Researcher: The target is a peptide-methionine (R)-S-oxide reductase from Sar, with this sequence: MSDAEIKEAAKPLSPFQQRVLLEAATEPAFTGKTTNGYAWDNKEQGVYVSPISGEPLFSSKAKYNSGTGWPSFWAPVSSETVLERTDPNDMESLPQIFWRTEVLDRASMTHLGHVFNDGPEPTGKRYCINAAALKFVPGEAPAGDPKQASKRTLSLFG

The starting design is an 89-residue minibinder: MKIKDKKLIKEVLEKLFNFYIKNKGKISKFTIEQIVHLLMEYVKEDDEEIREKIKNSILKIIEEEKKKKGDKKVYEELKKEVLKVLEKR

Co-folded model of the target and the binder:
């Protein structure tokens, strides 16, 4: 998507939702809602899509309660719809021990959250995603596919 | 981000990194990472109600890790260090 297309798609979103998606702000734990008002702990069946690109990002069937107060998933819908990279803001301001792996919507390059290695079976991954970066579409959801999660990476610090 | 917020964030990083190194093997790296990032969000947040929710999240994480197979004394010390940071904001 072009920068102009991304900005146009972001216009109906709140200033905070725009800061999350465009400036990589993190929503506070236990408070988040999707762009269409579903709580961070939403238990309904459906698909979480990008409010910017409309691409399917996460399935309710891969959602679980991590106890952290953010929407948590053990895999994305597809490894092709998300992009994972070392968080450039962490690299600019933090010691390497605190660097996280950022997760973005590949189509729009907008910030979603981070992925960690402390997640449950079958992947061992925890995709910790801002609810404000998602739109929830109730209905039939794709089954979770463990092959879509990033491979486990052994870091120098665990 | 405000200049005073940058100074406090640097203090948080130094304190919690030093705490982790001093207690290496007794405290999970993932726990320290999580708390550092939540403290950074706390420092930056202007809304008092949201700050209180972040504070409660941090304290809940520490309490849950203390209940697990870990050094309870280390997690009580961690809680004290975190509370000092929360008071400065």
């Amino acid at each position: 998507m072009s920068d102009a297309e991304i900005k146009e798609a972001a216009k109906p979103l709140s200033p905070f939702q725009q800061r999350v998606l465009l400036e990589a702000a993190t929503e506070p734990a236990f408070t988040g809602k999707t762009t269409n008002g579903y709580a961070w702990d939403n238990k309904e069946q459906g698909v979480y899509v990008s409010p910017i690109s409309g691409e399917p990002l996460f399935s309710s069937k891969a959602k679980y309660n991590s106890g952290t107060g953010w929407p948590s998933f053990w895999a994305p819908v597809s490894s092709e719809t998300v992009l994972e990279r070392t968080d450039p803001n962490d690299m600019e301001s933090l010691p390497q021990i605190f660097w996280r792996t950022e997760v973005l919507d590949r189509a729009s390059m907008t910030h979603l959250g981070h992925v960690f290695n402390d997640g449950p079976e079958p992947t061992g991954k925890r995709y910790c995603i801002n609810a404000a970066a998602l739109k929830f579409v109730p209905g039939e959801a794709p089954a979770g596919d463990p092959k879509q999660a990033s491979k486990r990476t052994l870091s120098l610090f665990g | 981000m405000k200049i005073k917020d940058k100074k406090l964030i640097k203090e948080v990083l130094e304190k919690l990194f030093n705490f982790y190194i001093k207690n290496k093997g007794k405290i999970s790296k993932f726990t320290i990472e999580q708390i550092v990032h939540l403290l950074m969000e706390y420092v930056k947040e202007d809304d008092e109600e949201i700050r209180e929710k972040i504070k409660n999240s941090i304290l809940k994480i520490i309490e849950e890790e203390k209940k697990k197979k870990g050094d309870k004394k280390v997690y009580e010390e961690l809680k004290k260090e975190v509370l000092k940071v929360l008071e400065k904001r």

How does it sit?

Modeller: All structures and binding changes here are computed, not measured, and reflect how a model rates each variant's predicted interface. The binder's first two helices surround a greasy patch of target Leu94, Ile97 and Phe98. From helix 2, His37 hydrogen-bonds to target Arg100 and the backbone of Phe98, while binder Phe30 and Leu38 meet target Asp118 and Trp70, respectively. Helix 3 lies along a target loop containing Pro28, Thr31 and the target's own Phe30.

Researcher: What do L38I and E45N do?

Modeller: They leave predicted binding about the same. Ile38 rests against target Trp70 as leucine did, and binder loop position 45 gives up only a glancing contact with target Pro28. The starting design remains the running best.

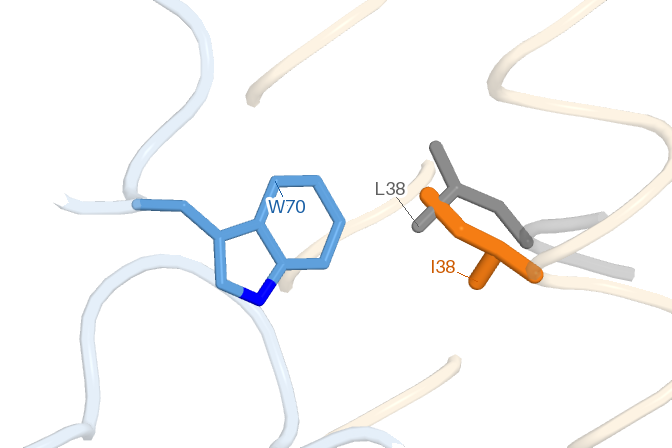
L38I beside target Trp70, with the old side chain gray, the new one orange and target residues blue. Throughout, dashed lines are the polar contacts of just the one model drawn; the text goes by what most predictions agree on, which may be fewer bonds.

Researcher: What about K29M with E41T, both in helix 2?

Modeller: The pair performs much like the start in silico and is dropped. Met29 keeps target Phe157 but loses lysine's packing and backbone hydrogen bond with Ile97. Thr41 lets go of target Thr26.

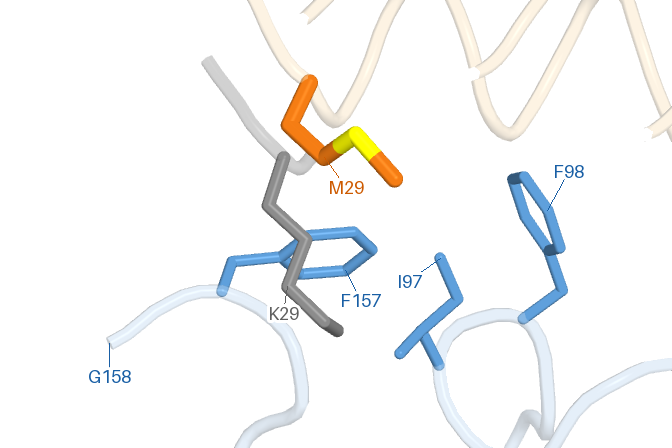
K29M with target Ile97, Phe98 and Phe157.

Researcher: And K29M alone?

Modeller: That is predicted to improve binding and becomes the running best. Again Met29 leaves target Ile97 and stays on Phe157, a ring suited to its nonpolar side chain. The pose shifts: binder Leu13, His37 and Lys53 gain packing with target Pro95, Phe98 and Pro28, respectively, while binder Phe17 leaves Phe98. The comparison suggests that E41T cancels the benefit.

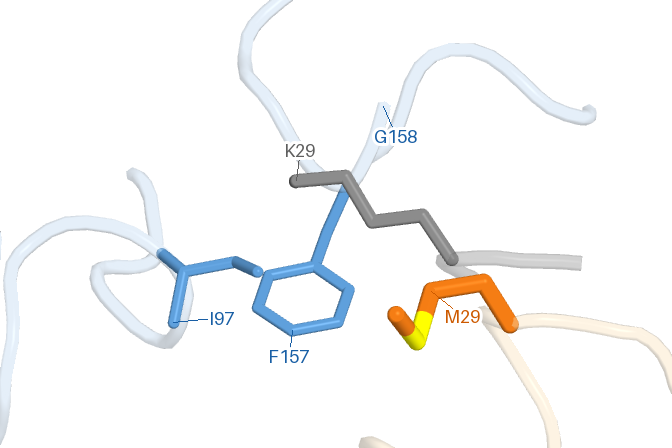
K29M with target Ile97, Phe157 and Gly158.

Researcher: How do L13F and F30V fare on that background?

Modeller: Modelled binding hardly changes, so neither is kept. In helix 1, Phe13 holds target Pro95 and Phe98 but loses Leu94. Val30 retains target Asp118 without reaching Phe116 or Phe157. The contacts don't explain why these losses cost so little.

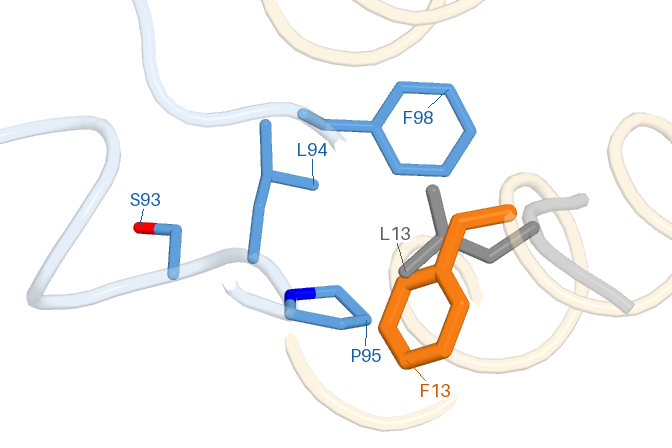
L13F near target Leu94, Pro95 and Phe98.

Researcher: What happens with Q34I and H37F?

Modeller: They underperform the running best in silico. Ile34 settles against target Thr68, but Phe37 cannot make histidine's hydrogen bonds to target Phe98 and Arg100. The pose moves, separating binder Val36 from target Phe98 and binder Ile61 from target Trp70. The lost hydrogen bonds are a plausible cause, though neither mutation is isolated.

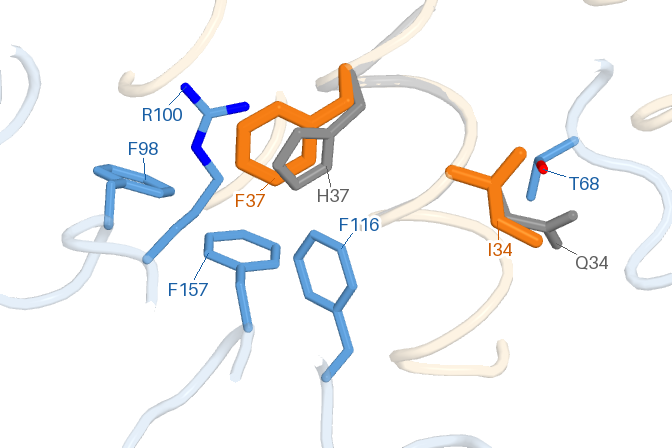
H37F and Q34I near target Thr68, Phe98 and Arg100, with the old binder laid onto the new pose.

Researcher: And H37W with K53F?

Modeller: These are predicted to impair binding severely. Bulky rings replace the hydrogen-bonding His37 and helix 3's Lys53, which lies against target Pro28. The variant cannot be placed reliably, so crowding and lost hydrogen bonds are only possible explanations.

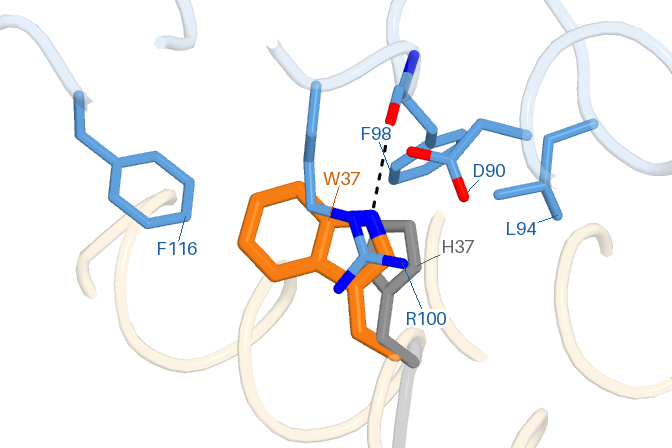
H37W with target Leu94, Phe98 and Arg100.

Researcher: What do K53M and K60W do in helix 3?

Modeller: Together they impair predicted binding. Met53 adds target Thr31 to its Pro28 contact, and Trp60 sits on target Phe30 as lysine did. Elsewhere, binder Phe17 regains target Phe98 and binder Leu13 loses target Pro95. These exchanges offer no clear reason for the decline.

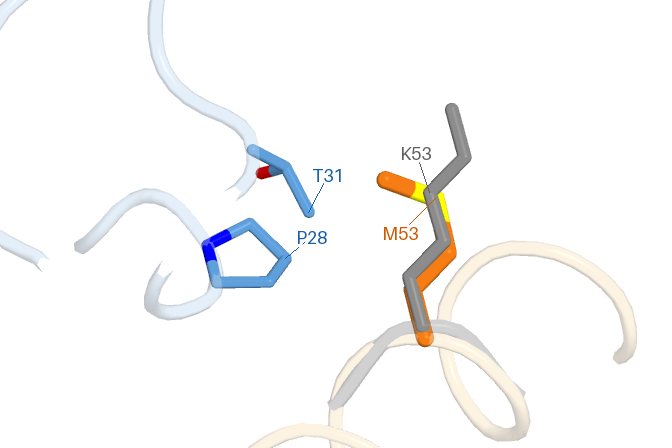
K53M beside target Pro28 and Thr31.

Researcher: How does F30L compare?

Modeller: It roughly ties the running best in silico and is set aside. Like valine, leucine keeps target Asp118 and loses Phe116 and Phe157, suggesting that the binder's phenylalanine ring is dispensable here.

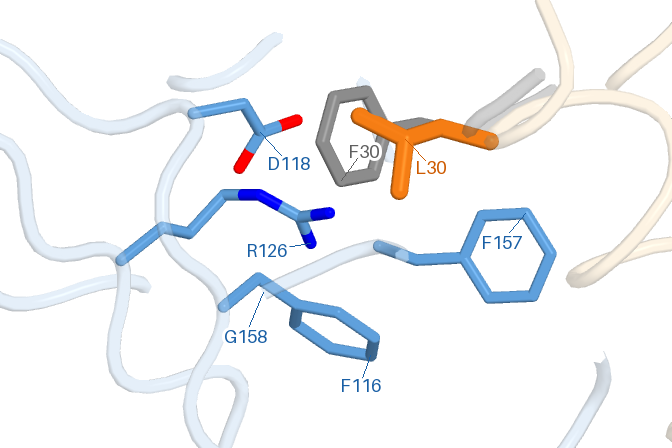
F30L with target Phe116, Asp118 and Phe157.

Researcher: What about Q34V and V36A?

Modeller: Predicted binding stays level, and the running best stands. Val34 rests on target Trp70, which glutamine only grazes. Ala36 still reaches target Phe98, so a methyl group appears sufficient for that contact.

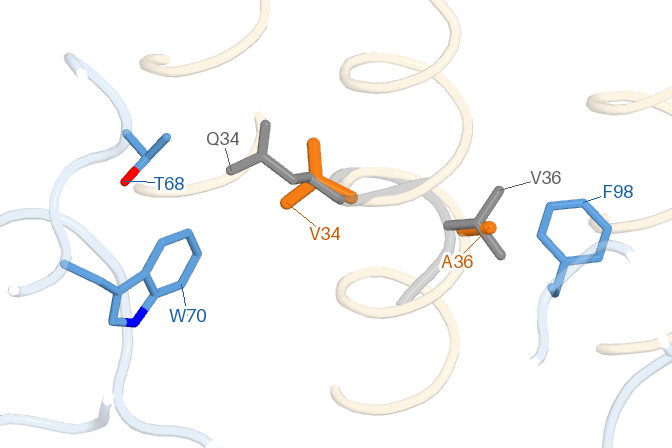
Q34V and V36A with target Thr68, Trp70 and Phe98.

Researcher: What does S57V do?

Modeller: It is predicted to impair binding. In helix 3, Ser57 nestles against target Pro28 and Ala29 and hydrogen-bonds to the Ala29 backbone. Branched valine lacks the hydroxyl and may be too wide for this spot, although its pose is too uncertain to show that.

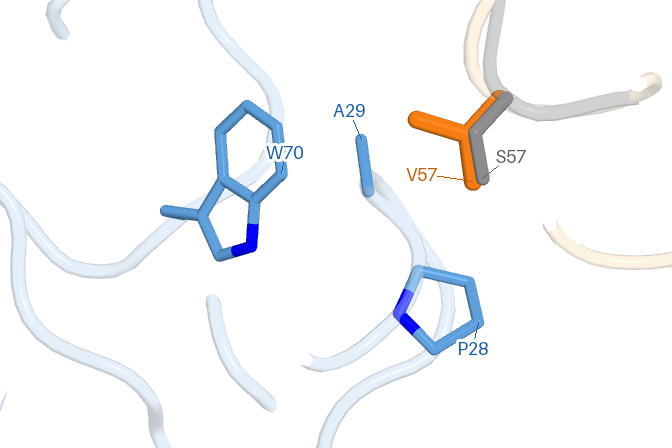
S57V near target Pro28, Ala29 and Trp70, with the variant laid onto the earlier design's pose.

Researcher: And S57F?

Modeller: This mutation also underperforms in silico, again without a dependable pose. With both larger, nonpolar replacements faring worse, I infer that the target loop around Ala29 prefers a small, possibly polar neighbour.

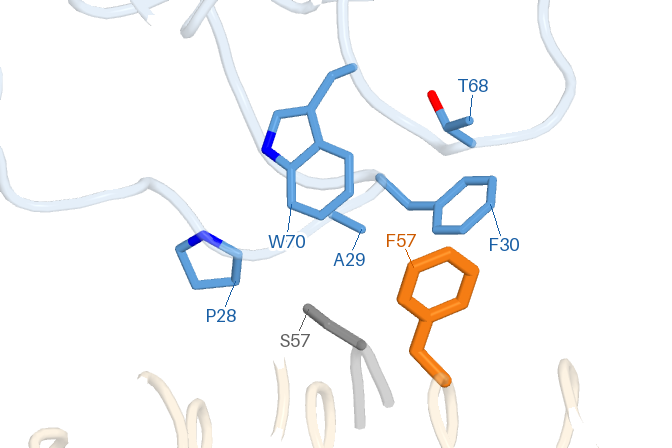
S57F with target Pro28, Ala29, Phe30 and Trp70.

Researcher: What comes of F30Y with E41D?

Modeller: They are predicted to improve binding greatly, and both join K29M in the running best. Tyr30 keeps target Phe116 and Asp118 while trading Phe157 for Leu156. Asp41 only brushes target Thr26, like the glutamate it replaces. Binder Glu33 also gains a salt bridge to target Arg100. A ring with a hydroxyl may suit this partly aromatic, partly polar patch, but the trial cannot divide the credit.

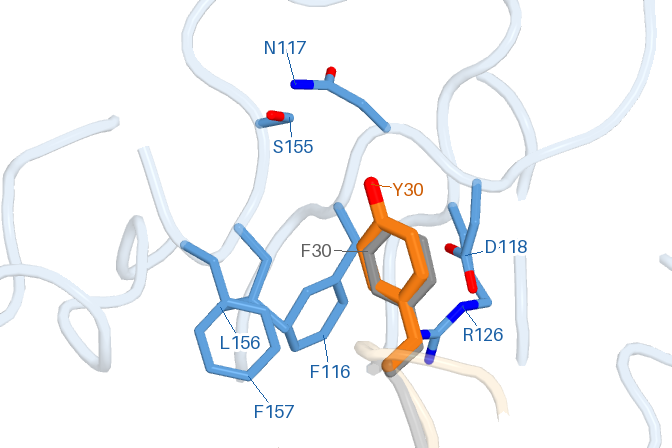
F30Y among target Phe116, Asp118, Leu156 and Phe157.

Researcher: How about D41Q and S57M?

Modeller: That variant underperforms by a wide margin in silico and has no trustworthy placement. Asp41 has little target contact to lose, whereas Ser57 hydrogen-bonds to target Ala29. Excess bulk at 57 would fit the valine and phenylalanine results, though D41Q may contribute.

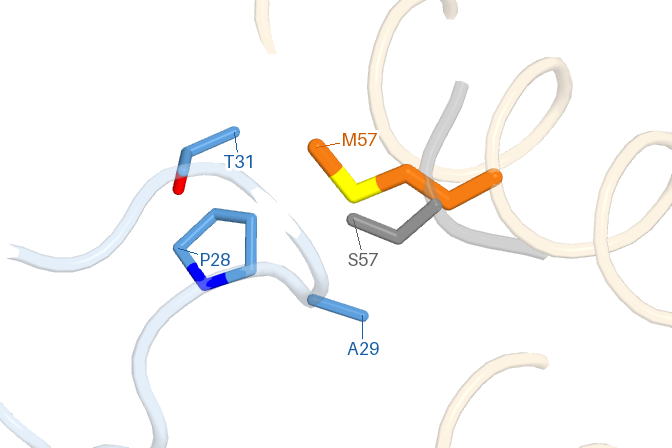
S57M beside target Pro28, Ala29 and Thr31.

Researcher: What do E33M and Q34I do?

Modeller: They far outperform the running best in silico and are carried forward. Met33 gives up the salt bridge and contacts with target Phe116 and Leu156, but stays against Arg100 and picks up Phe98. Ile34 takes over glutamine's contact with target Trp70. Binder Met29 gains target Phe98, and binder Tyr30 exchanges target Leu156 for Asn117 and Phe157, while binder His37 loses some packing. Nonpolar side chains may suit these aromatic surfaces better. Since Q34I is tolerated here, H37F looks the likelier cause of the earlier decline, although the backgrounds differ.

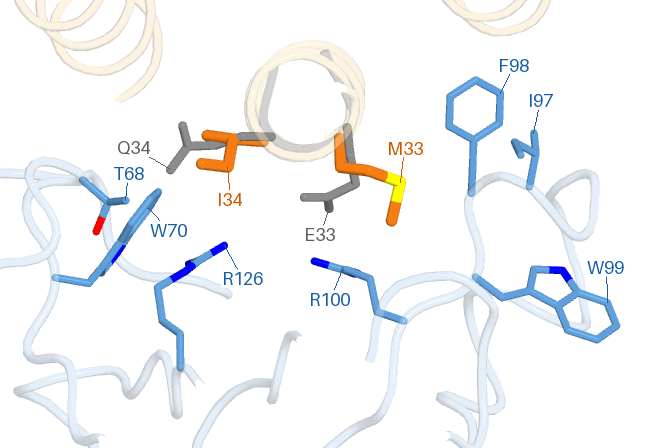
E33M and Q34I with target Trp70, Phe98 and Arg100.

Researcher: And V36A with L38S?

Modeller: Binding is predicted to improve, making this the running best. Ala36 still meets target Phe98, while Ser38 only skims target Trp70, which leucine leans on. Binder Met33, Ser57 and Ile61 gain target Phe157, Pro28 and Ala29, respectively. Binder Leu13 loses target Leu94, and Ser57 loses its hydrogen bond, so serine's size may matter more than that bond. Smaller side chains might let the helices settle differently, but neither mutation is tested alone.

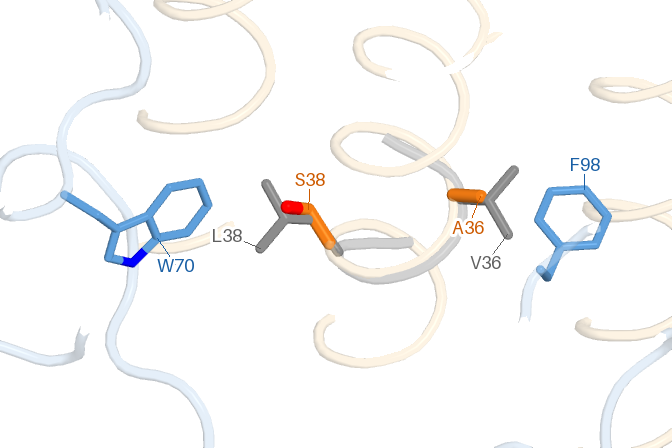
V36A and L38S with target Trp70 and Phe98.

Researcher: What happens with Y30D and E45D?

Modeller: Expected binding is sharply impaired. Tyr30 spans target Phe116, Asn117, Asp118 and Phe157, whereas Asp30 touches only Asp118, bringing negative charges together. Binder Asp45 preserves glutamate's salt bridge to target Arg19. Because valine and leucine at 30 shed aromatic contacts harmlessly in an earlier background, repulsion is a likely contributor.

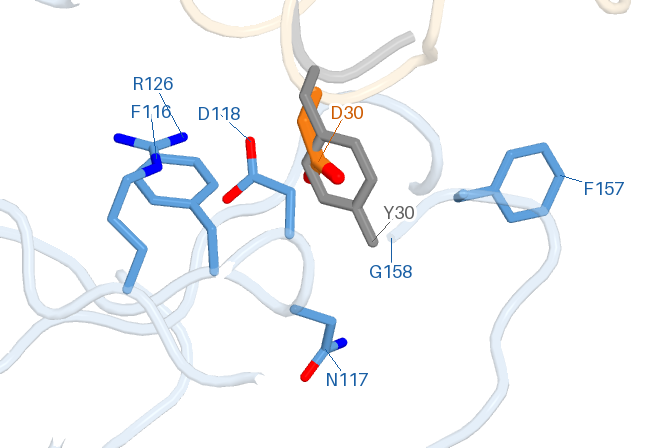
Y30D among target Phe116, Asn117, Asp118 and Phe157.

Researcher: How do I34P and I61K fare?

Modeller: They underperform in silico and are not kept. Pro34 leaves target Thr68 and Trp70 for Phe116 and Asp118. Lys61, in helix 3, abandons target Ala29, Phe30 and Trp70 for a salt bridge and backbone hydrogen bond with Asp118. In this shifted pose, binder Tyr30 loses target Phe116, Asp118 and Phe157. The new polar bonds apparently fail to repay the lost packing, and proline may also strain helix 2.

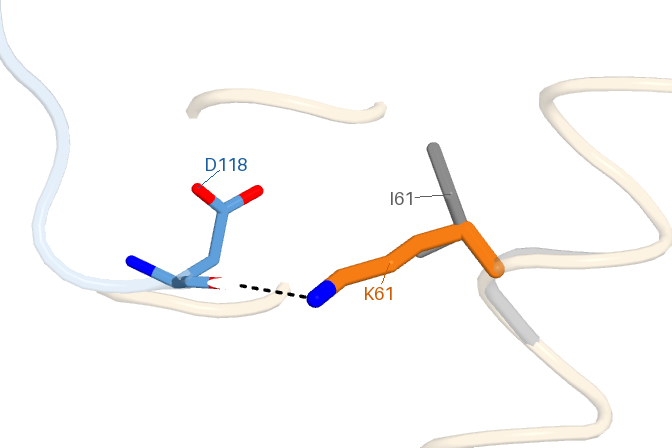
I61K beside target Asp118, with the old binder laid onto the new pose.

Researcher: Which design is best overall?

Modeller: The one carrying K29M, F30Y, E33M, Q34I, V36A, L38S and E41D. It far outperforms the start in silico, with a confidently predicted interface. Its sequence is: MKIKDKKLIKEVLEKLFNFYIKNKGKISMYTIMIIAHSLMDYVKEDDEEIREKIKNSILKIIEEEKKKKGDKKVYEELKKEVLKVLEKR

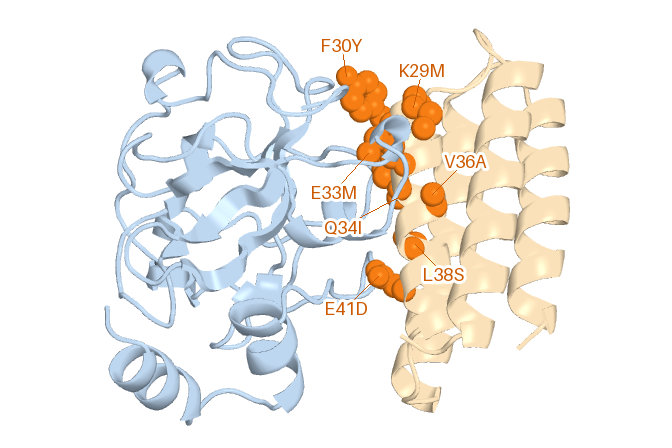
The final complex, with the target pale blue, the binder pale orange and side chains that differ from the start as orange spheres.

Researcher: What does this target want from a binder?

Modeller: The predictions favor a helix 2 that covers the target's aromatic residues with mostly nonpolar side chains: methionines at 29 and 33 against target Phe98 and Phe157, and isoleucine at 34 against Thr68 and Trp70. They also favor tyrosine at 30 beside target Phe116 and Asp118, and histidine at 37 for hydrogen bonds to target Arg100 and the Phe98 backbone. Small residues suffice at 36 and 38, and an acidic residue at 45 pairs with target Arg19. On helix 3, they favor a small serine at 57 against target Pro28 and Ala29, and nonpolar Ile61 against target Phe30 and Trp70. Most of these preferences are inferred from paired mutations.

The predictions disfavor larger side chains at 57 and, less certainly, a negative charge at 30, phenylalanine or tryptophan at 37, Met53 with Trp60, and Pro34 with Lys61.